Substitutions in a nanobody against a GIY-YIG domain protein

A phenylalanine on a helix marks one side of this site on a GIY-YIG domain-containing protein from Euryarchaeota. Beside it lie aliphatic side chains and a strand carrying an arginine next to an aspartate. The binder is a nanobody of 117 residues. Nothing here is measured: structures and binding effects alike are computational predictions.

The target sequence is: MRGIYTLILGLEHVIRIRVGSIGEILFPEGYYAYTGSARGPGGFKRISRHVAVMNGDNSTRRWHIDYLLPHATLRDVITTATDMDLECEAAKRIGAYCISVPRFGCTDCRCPSHLHYSSSYTEMLSACRKAHRDLLRDL

The starting nanobody is: EVQLVESGGGLVQPGGSLTLSCAASGFTFSIRMMAWYRQAPGKKRELVAFITSGGNTYFMDSVKGRFTISRDNAKNSVYLQMNSLRAEDTAVYYCAAQSGDFGPGSWGQGTLVTVSS

Predicted structure:
Amino acid sequence: MRGIYTLILGLEHVIRIRVGSIGEILFPEGYYAYTGSARGPGGFKRISRHVAVMNGDNSTRRWHIDYLLPHATLRDVITTATDMDLECEAAKRIGAYCISVPRFGCTDCRCPSHLHYSSSYTEMLSACRKAHRDLLRDL
Amino acid sequence: EVQLVESGGGLVQPGGSLTLSCAASGFTFSIRMMAWYRQAPGKKRELVAFITSGGNTYFMDSVKGRFTISRDNAKNSVYLQMNSLRAEDTAVYYCAAQSGDFGPGSWGQGTLVTVSS
């Protein structure tokens, strides 16, 4: 199954992390939404890879998110099944309510960020659910 | 000290059902993602399913629709309901908790599931 997913992550403490070519980023305590896409029949495999990075089972640092995941707890995952290329649209919609971490995850797109922050779990969860719910309504 | 104790494994015929349980202690259970892994002889340990702290669930494709995962935060327990079991589900099943900045989450001793025709 192809789809768009958003991981809602928790950071229990402020941390400074060097994230690949972006450089050092200060991550305050709170909640983060990372939006990506999964293609091909192994959609679960992409999310499973993120879990492996979180748990130290995969030490590869290929994507920007790979640098943050080992420090975070996985609070929620929201998905929308679609073959359409809507990753950036979902990220932009979440960014309407939550603070963008500039250029995070934006190697091949023009949106400002694929990682967003809020100090409120309820605000984050609501923003992510609304973004995913609304993705297919404009069709 | 983190402890994970799996139970509920056994011998079952194809098409049968089992419920695995995992009792957890030594960490803040309610904020951690919990997962079930399995390892068949001669194979790598693989992620089967996970449940987020918020209660959302995810499954590998080969078990989707046959397995369900649940958690009880009051009892610090996570469960795997396995239905329509197949020979290829034969493995030792392990419960795991997310560990954050360290290596793989804590592993229990596992519980053996054998599906034999």

Numbering runs sequentially along each chain, without an antibody scheme. Every substitution is in the binder, and the residues it contacts belong to the target.

The first candidate changes aspartate 101 to leucine in CDR3, where the aspartate only grazes target His71. Set against the start, the variant is a weaker predicted binder. It cannot be placed reliably, so any structural reason is uncertain.

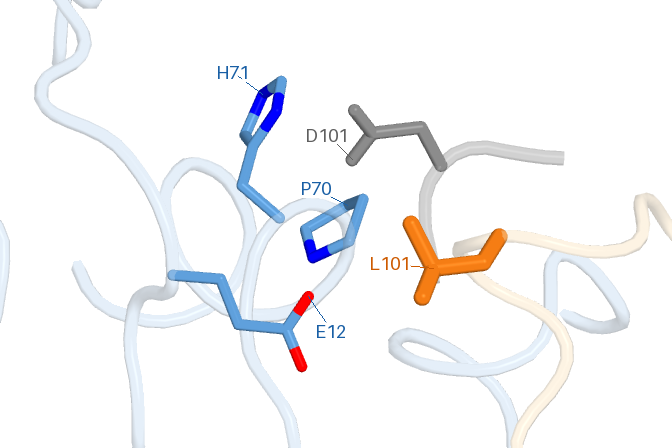
Aspartate 101 to leucine near target Glu12, Pro70 and His71, with the old side chain gray, the new one orange and target residues blue. Each close-up shows one of several predicted models, with close polar atoms joined by dashes; only those that persist from model to model count as bonds in the text.

If we instead change aspartate 101 to methionine, again beside His71, the nanobody is expected to bind worse. Its pose is also unresolved; perhaps this position dislikes hydrophobic side chains.

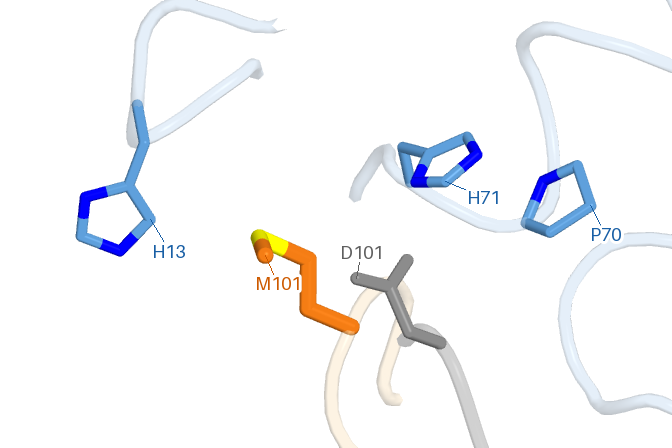
Aspartate 101 to methionine near target His13, Pro70 and His71.

Tyrosine 58 to asparagine, in CDR2, removes a ring that rests on target Phe44, Ile47, Val77 and Thr79 and hydrogen-bonds to the Val77 backbone. Following this substitution, predicted binding is reduced. No dependable pose emerges, but a small amide would probably cover that greasy patch poorly.

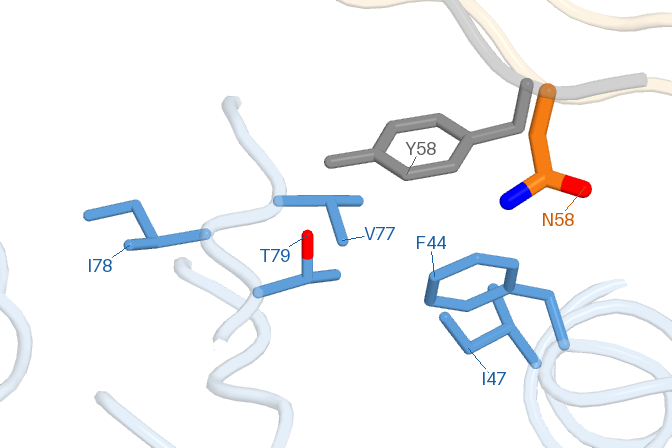
Tyrosine 58 to asparagine beside target Phe44, Ile47 and Val77.

Proline 104 to threonine alters a CDR3 residue that brushes target Asn55 and Gly56. This variant is a weaker computed binder than the start, with uncertain placement. Such light contacts explain little, though proline may help shape the loop.

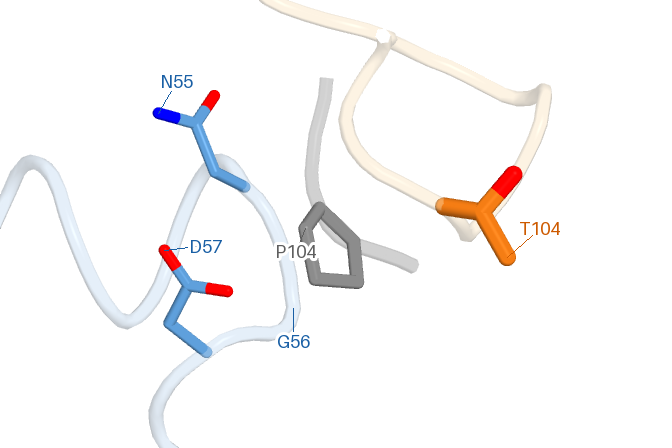
Proline 104 to threonine near target Asn55, Gly56 and Asp57.

Binder Ser53 hydrogen-bonds to target Arg75. If we change serine 53 to aspartate, binding is predicted to be worse. A salt bridge looks plausible on paper, but there is no trustworthy pose to support one.

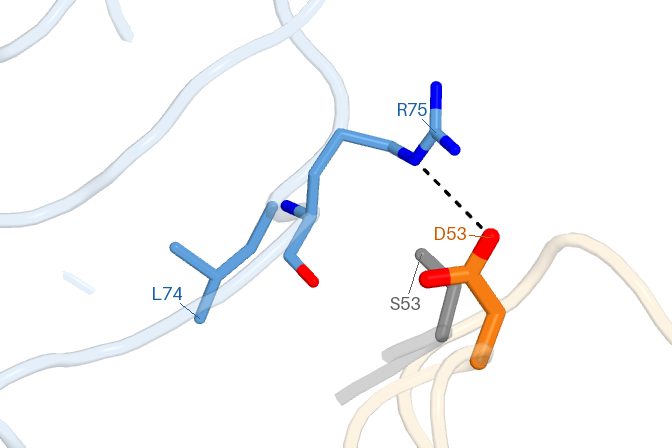
Serine 53 to aspartate beside target Leu74 and Arg75.

Phenylalanine 102 to glycine, still on the starting design, removes a CDR3 ring with no lasting target contact. Predicted binding is enhanced, and this becomes the best design so far. Gly102 makes a main-chain hydrogen bond with target Pro70. Binder Ile31 reaches Glu12, and binder Arg45 and Trp107 engage Asp57, while binder Phe50 leaves Phe44. Glycine probably lets the loop approach more closely.

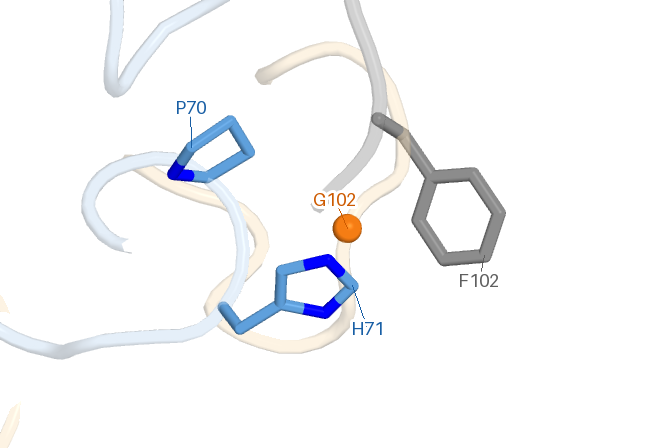
Phenylalanine 102 to glycine near target Pro70 and His71.

Phenylalanine 50 to lysine replaces a CDR2 ring seated on target Ile47, Val51, Leu74 and Val77. Against the best design so far, the variant is a far weaker predicted binder. It finds no settled pose, plausibly because burying a charge among those side chains is costly.

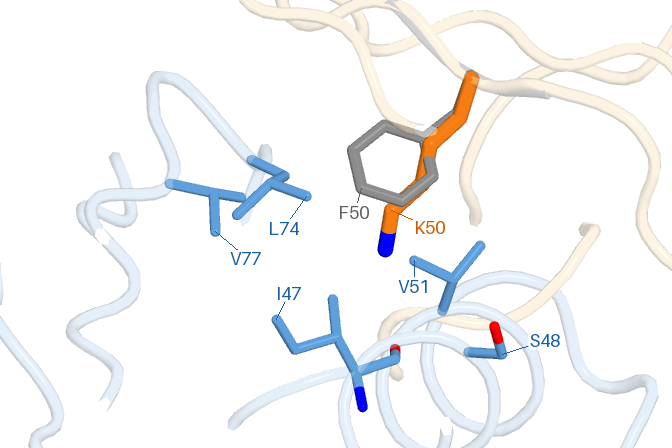
Phenylalanine 50 to lysine among target Ile47, Val51, Leu74 and Val77.

If we change serine 53 to isoleucine, replacing the hydrogen-bond partner of target Arg75, the nanobody is expected to bind worse. The geometry is unclear, but since aspartate also loses, the position may prefer something small and neutral.

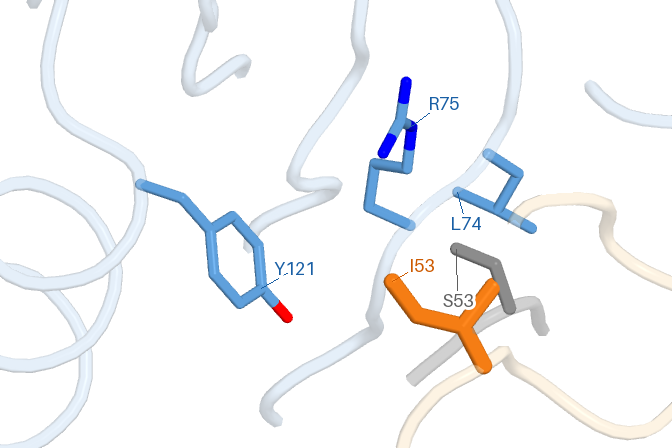
Serine 53 to isoleucine near target Leu74, Arg75 and Tyr121.

Aspartate 101 to asparagine neutralizes a residue whose backbone now hydrogen-bonds to that of target Pro70. Following this substitution, computed binding is enhanced, and Asn101 is carried forward. It only skims Pro70 and His71, so the contacts do not explain the gain. Given leucine and methionine, a compact polar group may be what suits.

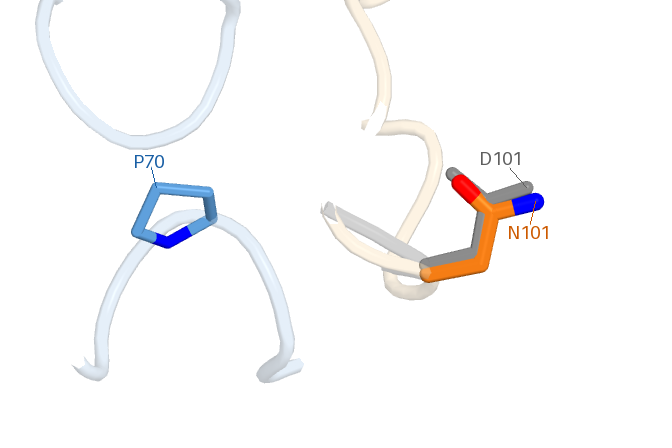
Aspartate 101 to asparagine beside target Pro70.

The next candidate combines phenylalanine 50 to glutamate, threonine 52 to isoleucine and glycine 54 to alanine. The ring covers target Ile47, Val51 and Leu74, the threonine meets Leu74 and Arg75, and the glycine pairs with the Arg75 backbone. The variant is a far weaker predicted binder, without a credible pose. Charge at position 50 is a suspect, but the effects cannot be separated.

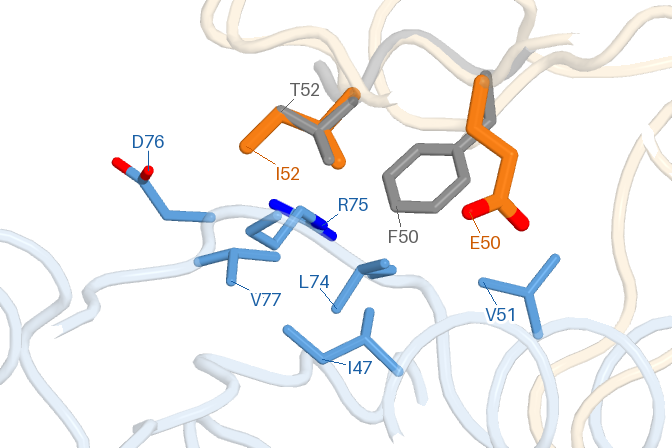
Phenylalanine 50 to glutamate and threonine 52 to isoleucine near target Ile47, Leu74 and Arg75.

Binder Gly102 holds its main-chain bond to target Pro70. If we change glycine 102 to methionine, binding is predicted to be far worse. The placement is unreliable, but methionine and phenylalanine both trail glycine, suggesting that bulk obstructs the loop's approach.

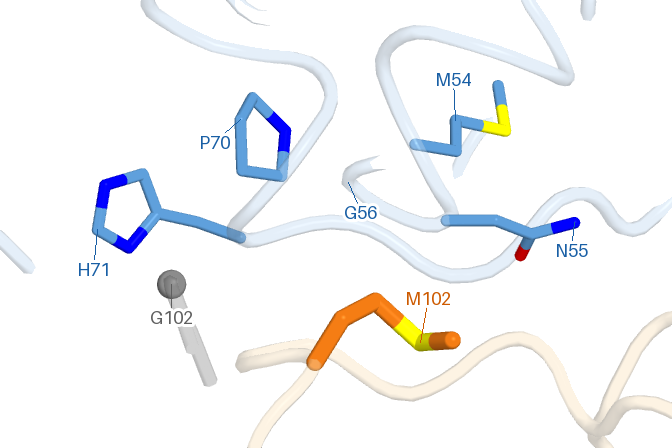
Glycine 102 to methionine near target Met54, Asn55 and Pro70.

Threonine 52 to aspartate puts a charge where the binder leans on target Leu74 and Arg75. Following it, modelled binding is sharply reduced. No firm pose results; the carboxylate may be poorly solvated there, or repelled by target Asp76.

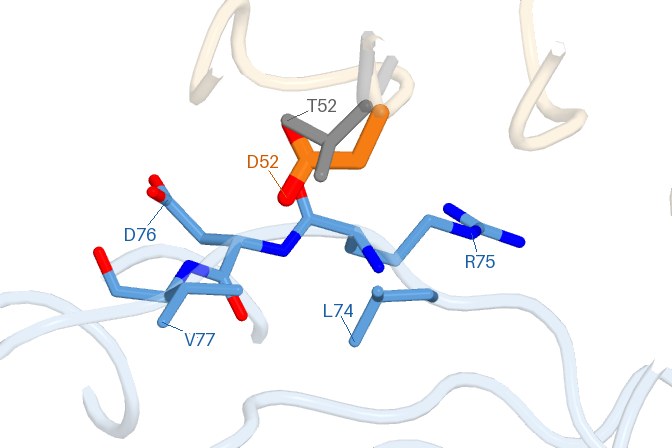
Threonine 52 to aspartate beside target Leu74, Arg75 and Asp76.

Threonine 52 to valine comes with serine 99 to leucine and glycine 103 to valine. The threonine lies against target Leu74 and Arg75, the serine grazes Pro70, and the glycine has no steady partner. The variant is a stronger predicted binder, and all three are kept. Val52 adds contact with Asp76, Val103 brushes Pro70, and Leu99 touches nothing consistently. Binder Leu47 and Met60 settle onto Phe44, and binder Asn56 trades its Val77 bond for one to Asp76, while binder Ile31 and Arg45 lose Glu12 and Asp57. Better cover of Phe44 may help, though no single substitution can take the credit.

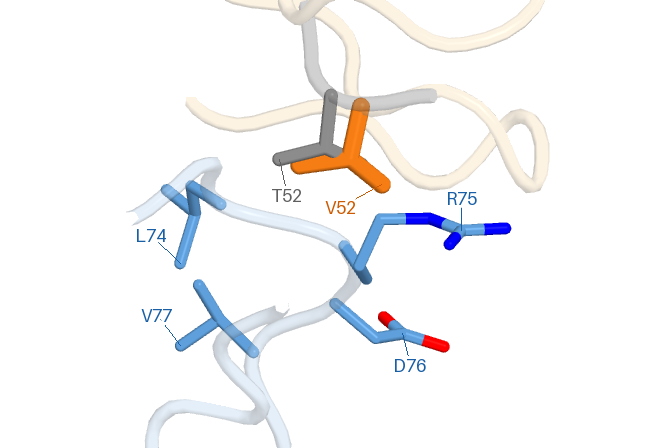
Threonine 52 to valine beside target Leu74, Arg75 and Asp76.

Tyrosine 58 to asparagine returns, with phenylalanine 59 to tyrosine and glycine 105 to tyrosine. Beforehand, Tyr58 contacts target Phe44 and Val77, Phe59 skims Phe44, and Gly105 pairs with the Asn55 backbone. With these changes, the nanobody is expected to bind worse. Asn58 retains only Phe44, Tyr59 still skims it, and Tyr105 rests on Asn55 without the hydrogen bond. CDR2 gains two bonds to the strand, but binder Met33 loses Val51 and binder Asn101 loses a backbone bond to His71. The result is consistent with asparagine's earlier loss at position 58.

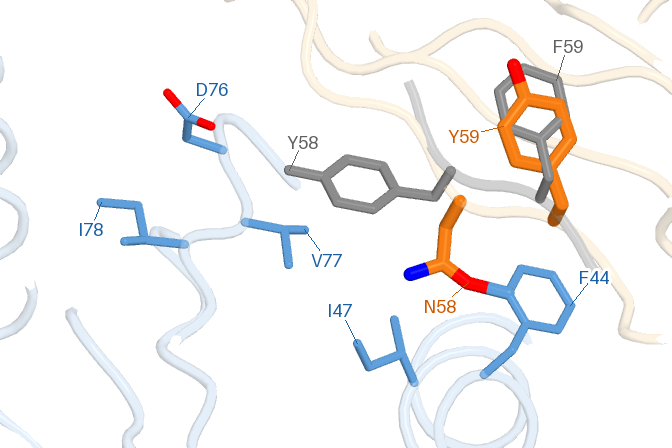
Tyrosine 58 to asparagine and phenylalanine 59 to tyrosine near target Phe44, Ile47 and Val77.

Tyrosine 58 to leucine replaces the same ring, with its packing on target Phe44 and Val77 and its bond to the Val77 backbone. Predicted binding is enhanced, and the leucine stays. Leu58 nestles against Phe44 and Ile47, while binder Ser53 and Asn56 gain bonds to the Arg75 and Val77 backbones. Hydrophobic fit apparently matters more here than the hydroxyl.

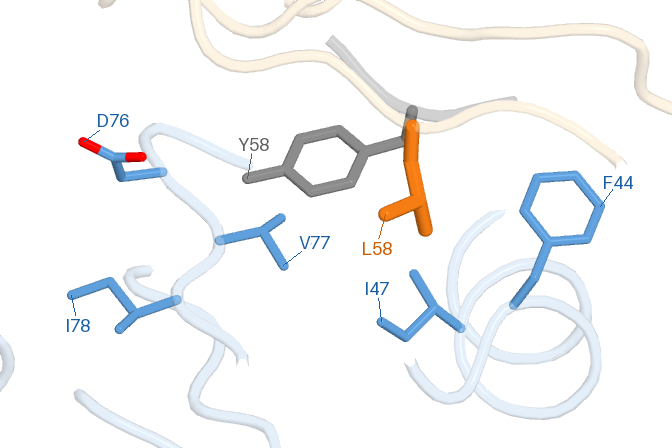
Tyrosine 58 to leucine beside target Phe44, Ile47 and Val77.

Arginine 32 to lysine, phenylalanine 50 to isoleucine and asparagine 56 to valine come together. The arginine, in CDR1, forms a salt bridge with target Glu12 and touches Thr73, the ring covers the aliphatic patch, and the asparagine bonds to Asp76 and Val77. This variant is a far weaker computed binder. The pose shifts: Lys32 lies on Tyr121 near the like charge of Arg75, Ile50 moves to Phe44, and Val56 hardly reaches Thr79. CDR3 loses its backbone bonds to Asn55, Pro70 and His71. Disturbing several anchors at once probably unseats the binder.

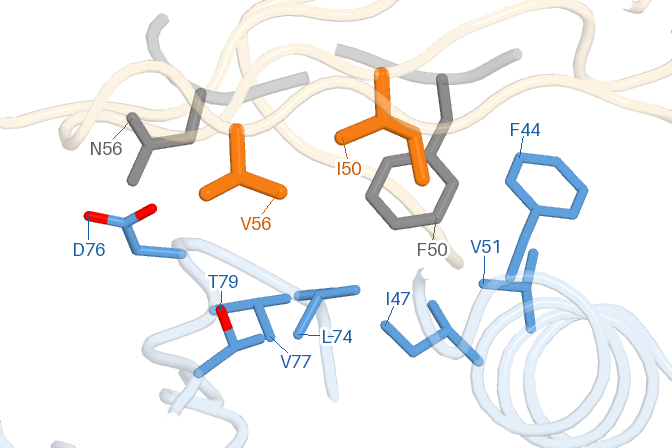
Phenylalanine 50 to isoleucine and asparagine 56 to valine near target Phe44, Leu74 and Thr79.

Another candidate joins isoleucine 31 to glutamate, valine 52 to threonine and asparagine 56 to serine. The isoleucine touches target Arg75, the valine spans Leu74 to Asp76, and the asparagine bonds to Asp76 and Val77. With these made, the nanobody is predicted to bind better, and they are retained. Glu31 merely grazes Thr73. Thr52 keeps the packing and bonds to the Arg75 backbone, as binder Ser53 ceases to, while Ser56 lies on Asp76 and Val77 and preserves the Val77 backbone bond. Small hydroxyl groups seem to suit this strand, though no change is tested alone.

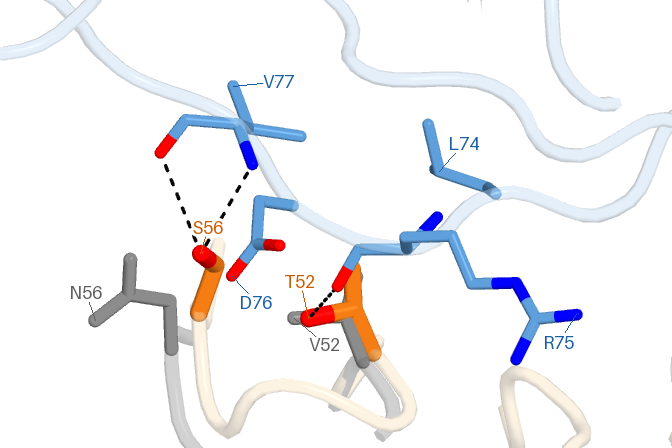
Valine 52 to threonine and asparagine 56 to serine along target Leu74 to Val77.

Glycine 54 to tyrosine, serine 56 to glutamate and proline 104 to tyrosine alter residues that respectively bond to the target's Arg75 backbone, hold Asp76 and Val77, and brush Asn55. Following them, predicted binding is greatly reduced. In a shifted pose, Tyr54 lies on Asp76, Ile78, Leu125 and Arg129 and bonds to the Val77 backbone, Glu56 just reaches Thr79, and Tyr104 has no stable partner. Binder Leu58 loses Ile47. The larger side chains may push CDR2 out of register, despite the new contacts.

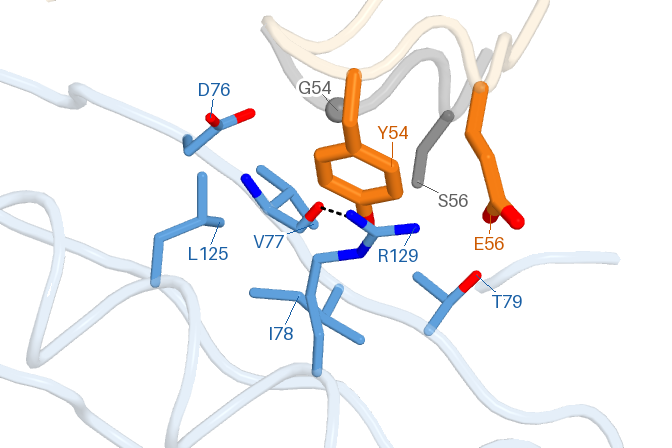
Glycine 54 to tyrosine and serine 56 to glutamate near target Asp76, Val77, Leu125 and Arg129.

The best design overall carries Glu31, Ser56, Leu58, Leu99, Asn101, Gly102 and Val103, with threonine restored at 52. It is predicted to bind far better than the start, through a confidently modelled interface.

Its sequence is: EVQLVESGGGLVQPGGSLTLSCAASGFTFSERMMAWYRQAPGKKRELVAFITSGGSTLFMDSVKGRFTISRDNAKNSVYLQMNSLRAEDTAVYYCAAQLGNGVPGSWGQGTLVTVSS

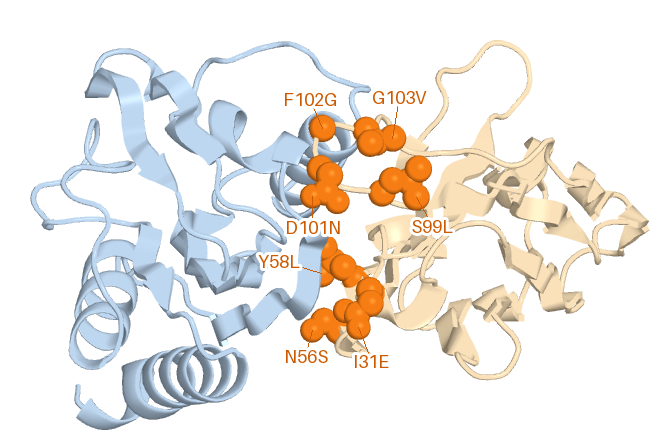
The final complex, with the target pale blue, the binder pale orange and side chains that differ from the start as orange spheres.

The predictions favor hydrophobic cover for target Phe44, Ile47, Val51 and Leu74, supplied by binder Phe50 and Leu58 with Met33, Leu47 and Met60. Along the target strand from Arg75 to Val77, they favor small, neutral binder residues able to hydrogen-bond through side chain or backbone: Thr52, Ser53, Gly54 and Ser56. Binder Arg32 keeps its salt bridge to Glu12, and binder Gln98, never varied, bonds to the Ala72 and Leu74 backbones. CDR3 otherwise works largely through its main chain, with Asn101, Gly102 and Gly105 meeting target His71, Pro70 and Asn55. In the binder, the predictions argue against charge at 50 or 52, asparagine at 58, aspartate or isoleucine at 53, hydrophobic residues at 101, bulk at 102 and replacing Pro104, and less certainly against large side chains at 54 and 56.